Fitting a minibinder to a Bacillus 3-oxoacyl-ACP synthase

How does a small protein cover a greasy patch bordered by charges? This site on a Bacillus 3-oxoacyl-ACP synthase sets leucines, isoleucines and aromatic rings beside glutamates and lysines. Burying hydrocarbon is favorable, but taking water away from a charge is costly unless a partner replaces it.

The target sequence, which may be a single domain: MKNANMPKGRGMVKWQPFASMPEQFVCIKEMIQEQTKVPRPILTQDAKERIENKLLISYLGEEEVLLTYYKEGYLYKNYITVADINPLNKTITCTDAFHNQRMFKFFDVIEVN

The starting minibinder, 74 residues long: SPDEASLTPAQRKILSAVVAIIAMRAEEGRLPTRGDLERVVRAAVARFRRPFRGLSDEEAIEIGWEMFRRILAQ

The two are predicted to dock like this:
């Protein structure tokens, strides 16, 4: 989590009421978002092996799984089916519930259910 | 000796996936051993028994190991 030694956002809008200062509100929102970031989870060997097994089963069985992945300080969850496993790039390619292709780094996969 | 060209499409898909998953471990400073690959290949053959009819566990392991070494060479 980032230490909130935040420089204040920009100063007050000069002559206008606070309700007309969207830039000031954007700065505050950005500071709050930074404080809610989490570090990348550390995985046990058992957790890594469970991830591997479930990704393999999803790929070979064409089974939908709930993927948890880490990106830029946040954890995300999406239902996906693994469509390809690329060991050279260390990525998996998945199809989501809306039929969009998504690519994930294997290192960013935190949990598969 | 058996090689990748002798695999059916189903055998190739399953073995390639197993090898790809094992190969993803390689960048963590500890290379998978042949024993690690053998264990995972045997589990896959047991789970997908019908596609592997006519291919022994030992043949599958040998082919899988060669696939794995090829990935590492790249």
């Amino acid at each position: 989590m980032k230490n909130a030694n935040m420089p204040k956002g920009r100063g007050m809008v000069k002559w206008q009421p606070f309700a007309s200062m969207p830039e000031q509100f954007v700065c505050i929102k950005e500071m709050i978002q930074e404080q809610t970031k989490v570090p990348r989870p550390i995985l046990t060997q058992d957790a890594k092996e469970r991830i591997e097994n479930k990704l393999l089963i999803s790929y070979l069985g064409e089974e939908e799984v709930l993927l948890t992945y880490y990106k830029e300080g946040y954890l995300y969850k999406n239902y996906i089916t693994v469509a390809d496993i690329n060991p050279l790039n260390k990525t998996i390619t998945c199809t989501d519930a809306f039929h969009n292709q998504r690519m994930f780094k294997f290192f960013d996969v935190i949990e598969v259910n | 000796s058996p090689d990748e060209a002798s695999l059916t499409p189903a055998q190739r898909k399953i073995l390639s996936a197993v090898v790809a998953i094992i190969a993803m471990r390689a960048e963590e400073g500890r290379l998978p051993t042949r024993g690690d690959l053998e264990r995972v290949v045997r589990a896959a053959v047991a789970r997908f028994r019908r596609p592997f009819r006519g291919l022994s566990d030992e043949e599958a392991i040998e082919i899988g190991w060669e696939m794995f070494r090829r990935i590492l060479a790249q």

All structures and outcomes here are computed, with no binding measurements behind them. Each mutant is built on the best design so far, called the template, and compared with it. Mutations are always in the binder.

1. True or false: M24L with E27D changes binding very little? M24, on helix 1, rests against target I85, P87, K90, T91 and F106, while loop residue E27 has no lasting contact. Result: true, as predicted, and the template stays. Leucine keeps target I85, K90 and F106, and D27 stays free. A shorter hydrophobic side chain seems to cover enough of this patch.

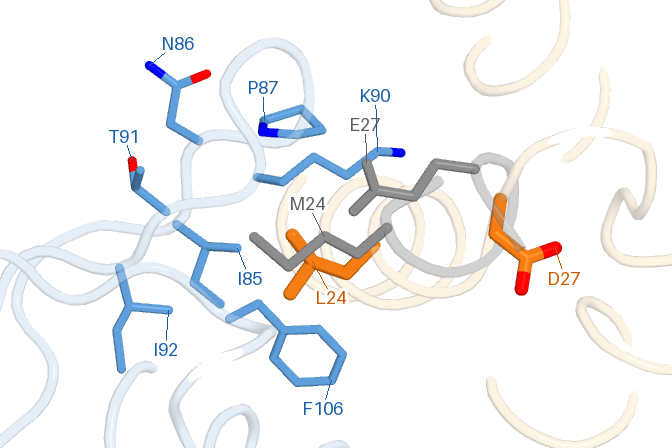
M24L and E27D near target I85, P87, K90 and F106, with old side chains gray, new ones orange and target residues blue. In every panel, a dashed line is a polar contact in that particular model; the text goes by what most predictions agree on, which may be fewer bonds.

2. Is I21Y beneficial, detrimental or neutral? I21, on helix 1, nestles among target E52, L56 and I85. Result: predicted to be strongly detrimental. No reliable bound structure emerges, plausibly because tyrosine's ring is too large for the space isoleucine fills.

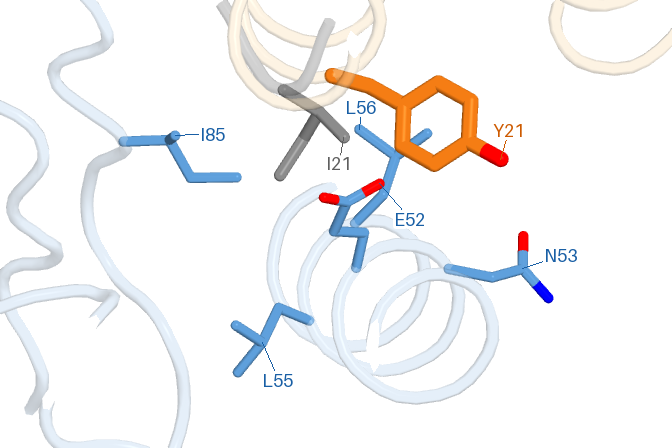
I21Y beside target E52, L55, L56 and I85.

3. Does R47S affect binding? R47, on helix 2, leans on target I57. Result: it doesn't appear to in the prediction, so the template is kept. Serine gives up the contact, which suggests that this packing contributes little here.

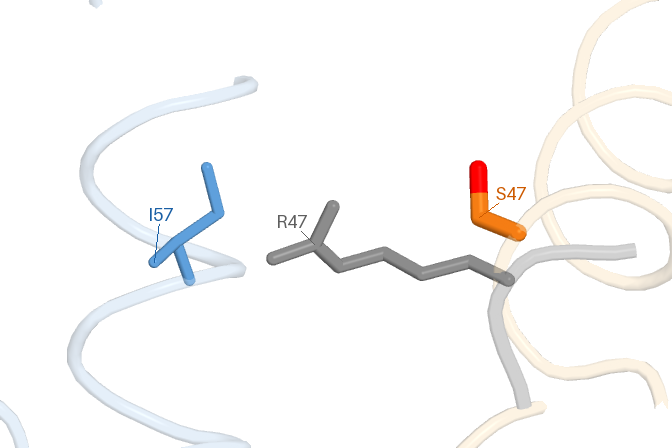
R47S beside target I57.

4. Would R25H with E28Q raise or lower binding? R25, on helix 1, forms a salt bridge with target E52, and loop residue E28 has no regular partner. Result: lower it, the prediction says. H25 touches target K48 and hydrogen-bonds to E52, Q28 meets target F106, and binder R39 gains a salt bridge to target E49. Losing the original charge pair may outweigh these gains, though the two mutations cannot be separated.

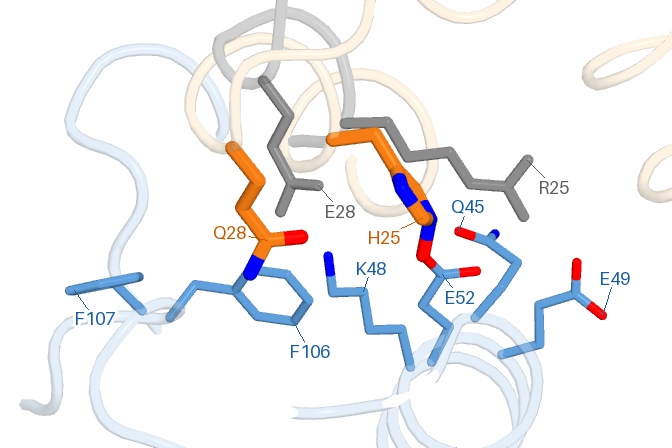
R25H and E28Q near target K48, E49, E52 and F106.

5. True or false: V18K with E27V makes little difference? V18, on helix 1, touches target L56, while E27 has no stable contact. Result: false; predicted binding deteriorates sharply. The complex cannot be modelled with confidence. A lysine charge pressed against leucine is the likelier cause, but E27V may contribute.

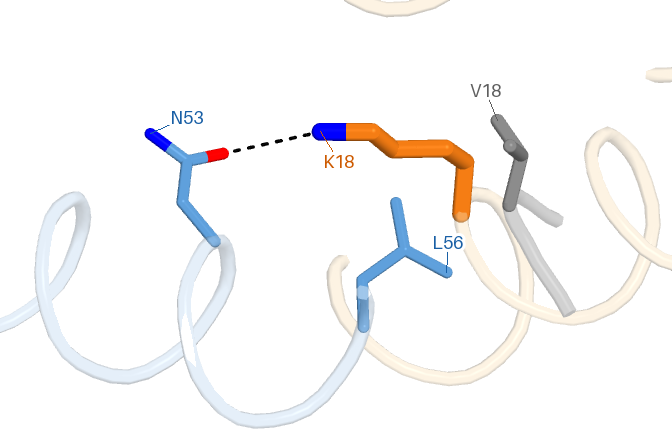
V18K beside target N53 and L56.

6. Which label fits I14F with A20L: beneficial, detrimental or neutral? On helix 1, I14 meets target L60, and A20 meets target I85 and P87. Result: severely detrimental to computed binding. The binder finds no dependable placement. Both side chains grow, and either could push the helix off the target.

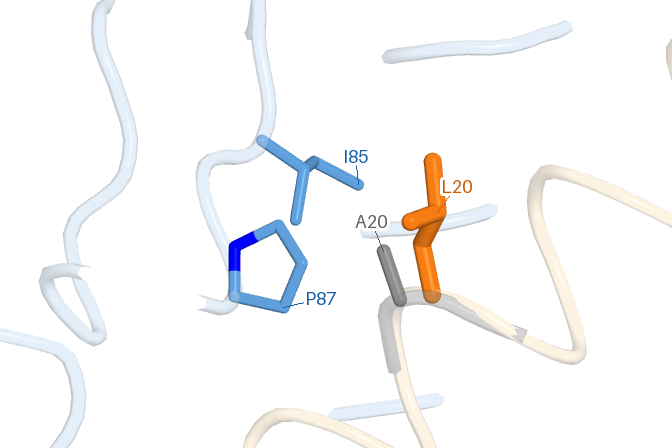
A20L beside target I85 and P87.

7. Does V40A affect binding? V40 sits on helix 2 without any consistent target contact. Result: it seems to; predicted binding improves, and this mutant becomes the template. A40 has no such contact either, so direct interactions don't explain the gain. Alanine may favor the helix or let the binder's helices settle differently.

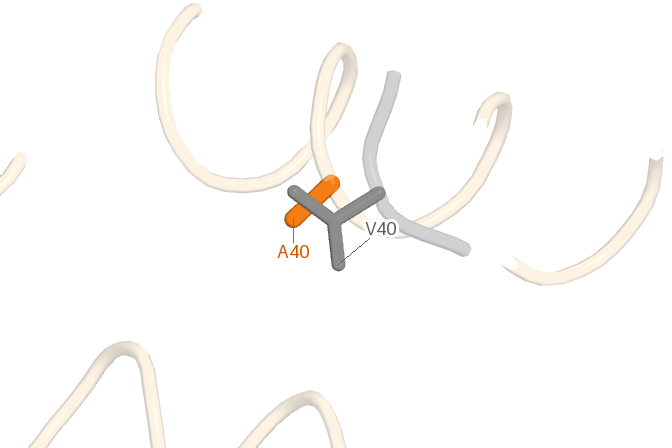
V40A, with no target residue close enough to show.

8. Would A44M be expected to raise or lower binding? A44, on helix 2, does not steadily reach the target. Result: lower it, and by a wide predicted margin. No trustworthy complex emerges. Perhaps methionine lacks room among this template's other side chains.

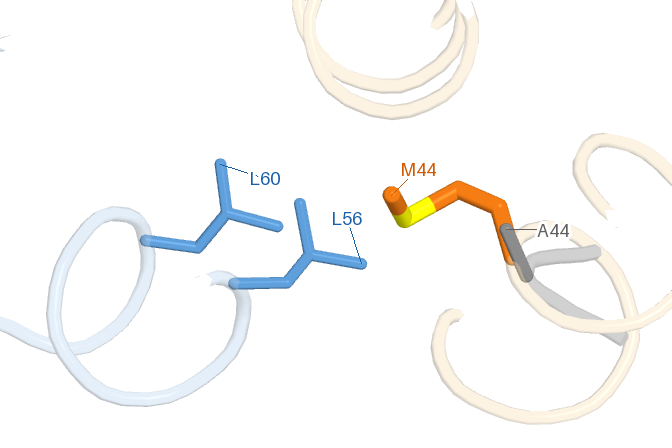
A44M laid onto the template's pose, near target L56 and L60.

9. True or false: M24K with E38A leaves binding much the same? In this template, M24 touches target N86, K90, T91 and F106, with a backbone hydrogen bond to K90. E38, on helix 2, has no lasting contact. Result: false; modelled binding deteriorates greatly. The bound arrangement is uncertain. Since leucine is tolerated at 24, the suspect is lysine's charge near target K90 and F106, although E38A is not ruled out.

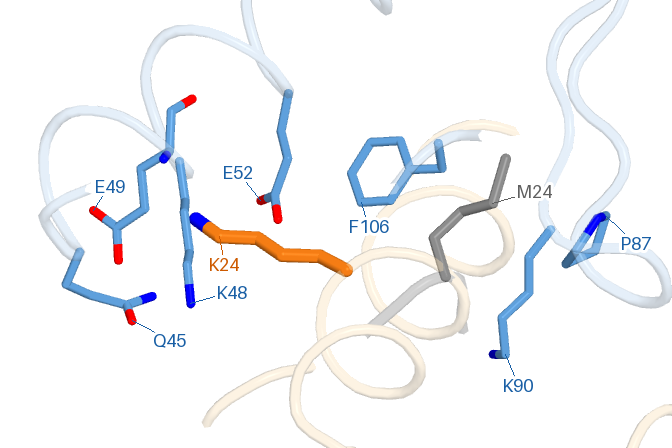
M24K laid onto the template's pose, near target K48, P87, K90 and F106.

10. Is A17G with R47L beneficial, detrimental or neutral? A17, on helix 1, lies against target Y59, and R47 against target I57. Result: detrimental in the prediction. G17 only grazes target L56 and Y59, and L47 loses its hold. Target L56 trades binder V18 for I21, while binder A23 meets target P87. Glycine removes a methyl group and tends to loosen helices, a reasonable explanation given that losing arginine is tolerated in mutant 3, but R47L could share the blame.

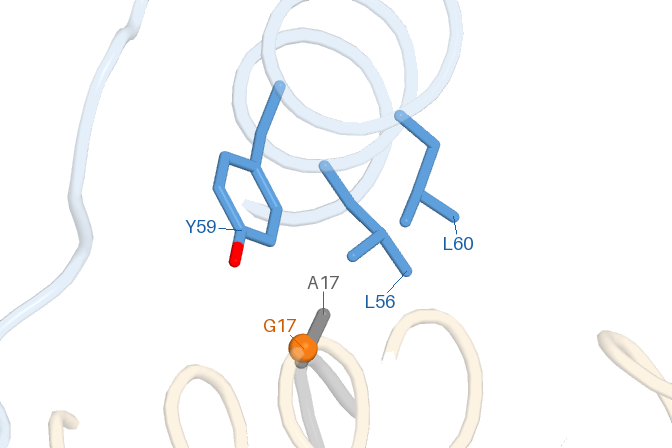
A17G beside target L56, Y59 and L60.

11. Does D3P alter binding? D3 lies in a loop near the binder's N-terminus, with no regular target partner. Result: apparently not; predicted binding is about level, and the template stays. P3 also remains off the interface, and a chain end can probably absorb proline's rigidity.

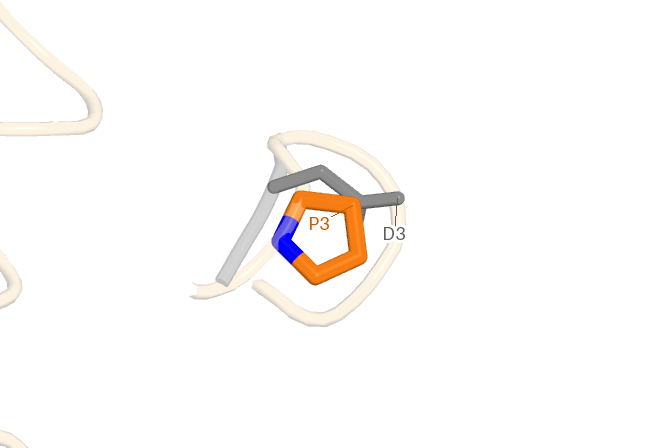
D3P, with no target residue near enough to draw.

12. Would A20L with R47K raise or lower binding? A20 sits against target I85 and P87, and R47 against target I57. Result: lower it drastically, by prediction. No convincing bound structure appears. R47K preserves the charge, and both mutants containing A20L fare very poorly, which points to crowding at 20 without proving it.

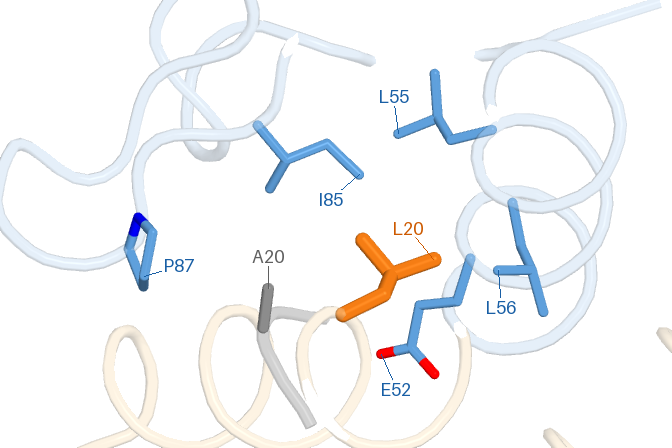
A20L near target L55, L56, I85 and P87.

13. True or false: M24K with A46R barely changes binding? M24 contacts target N86, K90, T91 and F106, whereas A46, on helix 2, has no stable contact. Result: false; computed binding falls steeply. Again the binder cannot be placed reliably. The same outcome with a different companion mutation strengthens the case against lysine at 24.

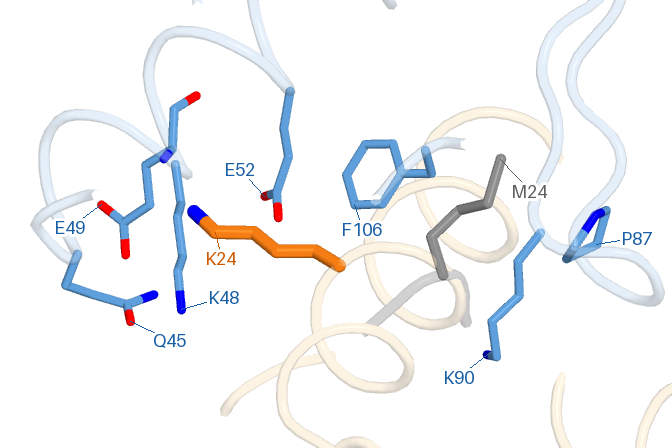
M24K overlaid on the template's pose, near target E52, P87, K90 and F106.

14. Should I14L be labelled beneficial, detrimental or neutral? I14 rests on target L60. Result: detrimental, as modelled. L14 still touches that residue, but binder M24 loses target N86. Leucine and isoleucine are isomers, so the position of the branch may matter to how helix 1 sits.

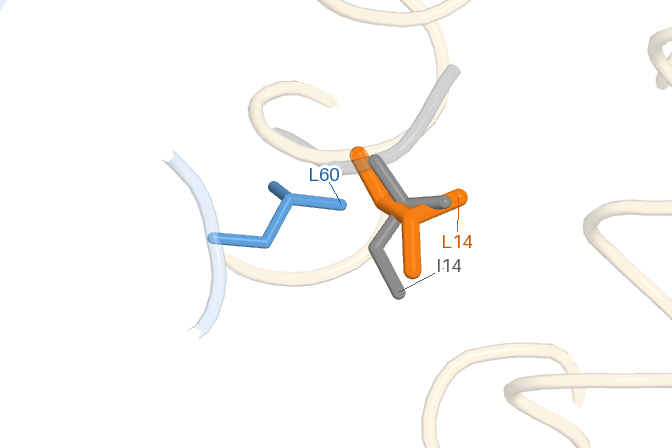
I14L beside target L60.

15. Does R47E affect binding? The template's arginine lies against target I57. Result: it seems to; predicted binding weakens. E47 has no lasting contact, while binder M24 picks up target P87. Serine loses the same packing harmlessly on the earlier template, so the negative charge may be responsible, perhaps by repelling target E63.

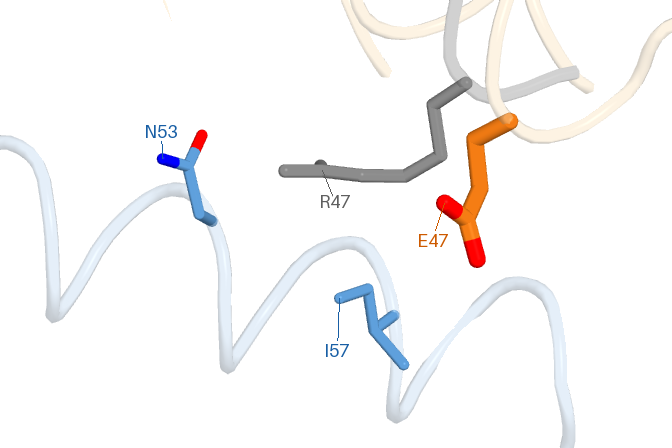
R47E near target N53 and I57.

16. Would A44M with F52M raise or lower binding? Neither A44 on helix 2 nor loop residue F52 consistently touches the target. Result: raise it, the prediction says, and this mutant becomes the template. M44 reaches target N53, L56 and I57, while M52 stays off the interface. Binder I21 takes over from V18 on target L56, M24 gains target P87 as I71 loses it, and R47 forms a salt bridge with target E63. A44M alone fares very poorly on the same template, so F52M changes its effect, possibly by making room within the binder. F52M alone is untested.

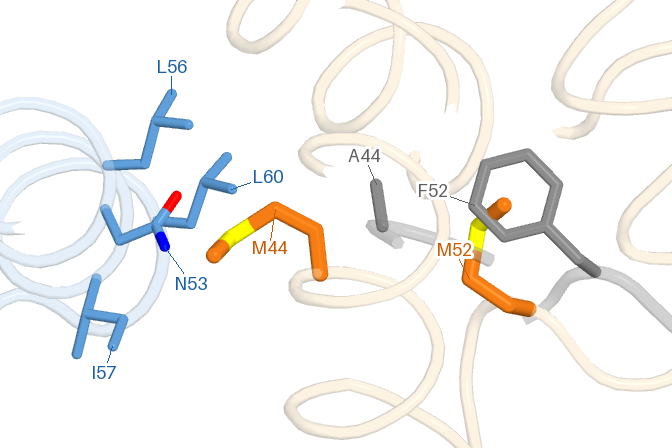
A44M and F52M near target N53, L56, I57 and L60.

The best design overall is mutant 16, which carries V40A, A44M and F52M. Its interface is modelled with confidence, and its predicted binding is far better than that of the start.

Its sequence: SPDEASLTPAQRKILSAVVAIIAMRAEEGRLPTRGDLERAVRAMVARFRRPMRGLSDEEAIEIGWEMFRRILAQ

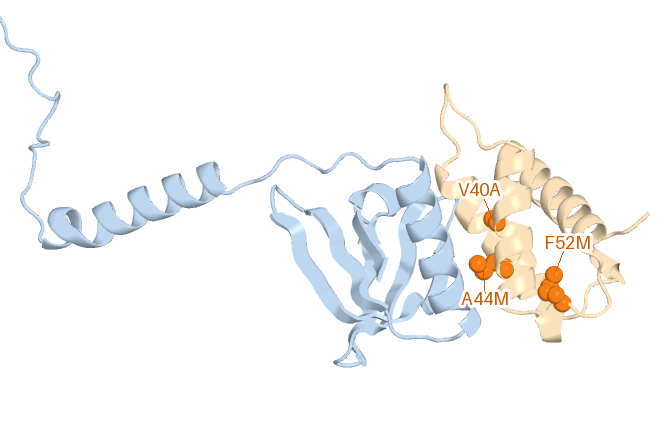
The final complex, with the target pale blue, the binder pale orange and the side chains changed by V40A, A44M and F52M as orange spheres.

What does this target want? The predictions favor a closely fitted hydrophobic face on helix 1: isoleucine at 14 against target L60, alanines at 17 and 20 against target Y59 and I85/P87, isoleucine at 21 against target L55, L56 and I85, and methionine or leucine at 24 by target F106. At the border, they favor arginine at 25 opposite target E52, and the best model also pairs binder R39 and R47 with target E49 and E63.

On helix 2, the predictions favor alanine at 40 and methionine at 44 over target L56 and I57, the latter only alongside methionine at binder position 52. They argue against leucine at 14, tyrosine at 21 and glutamate at 47. Less directly, paired mutations warn against extra bulk at 14 or 20, glycine at 17, and lysine at 18 or 24.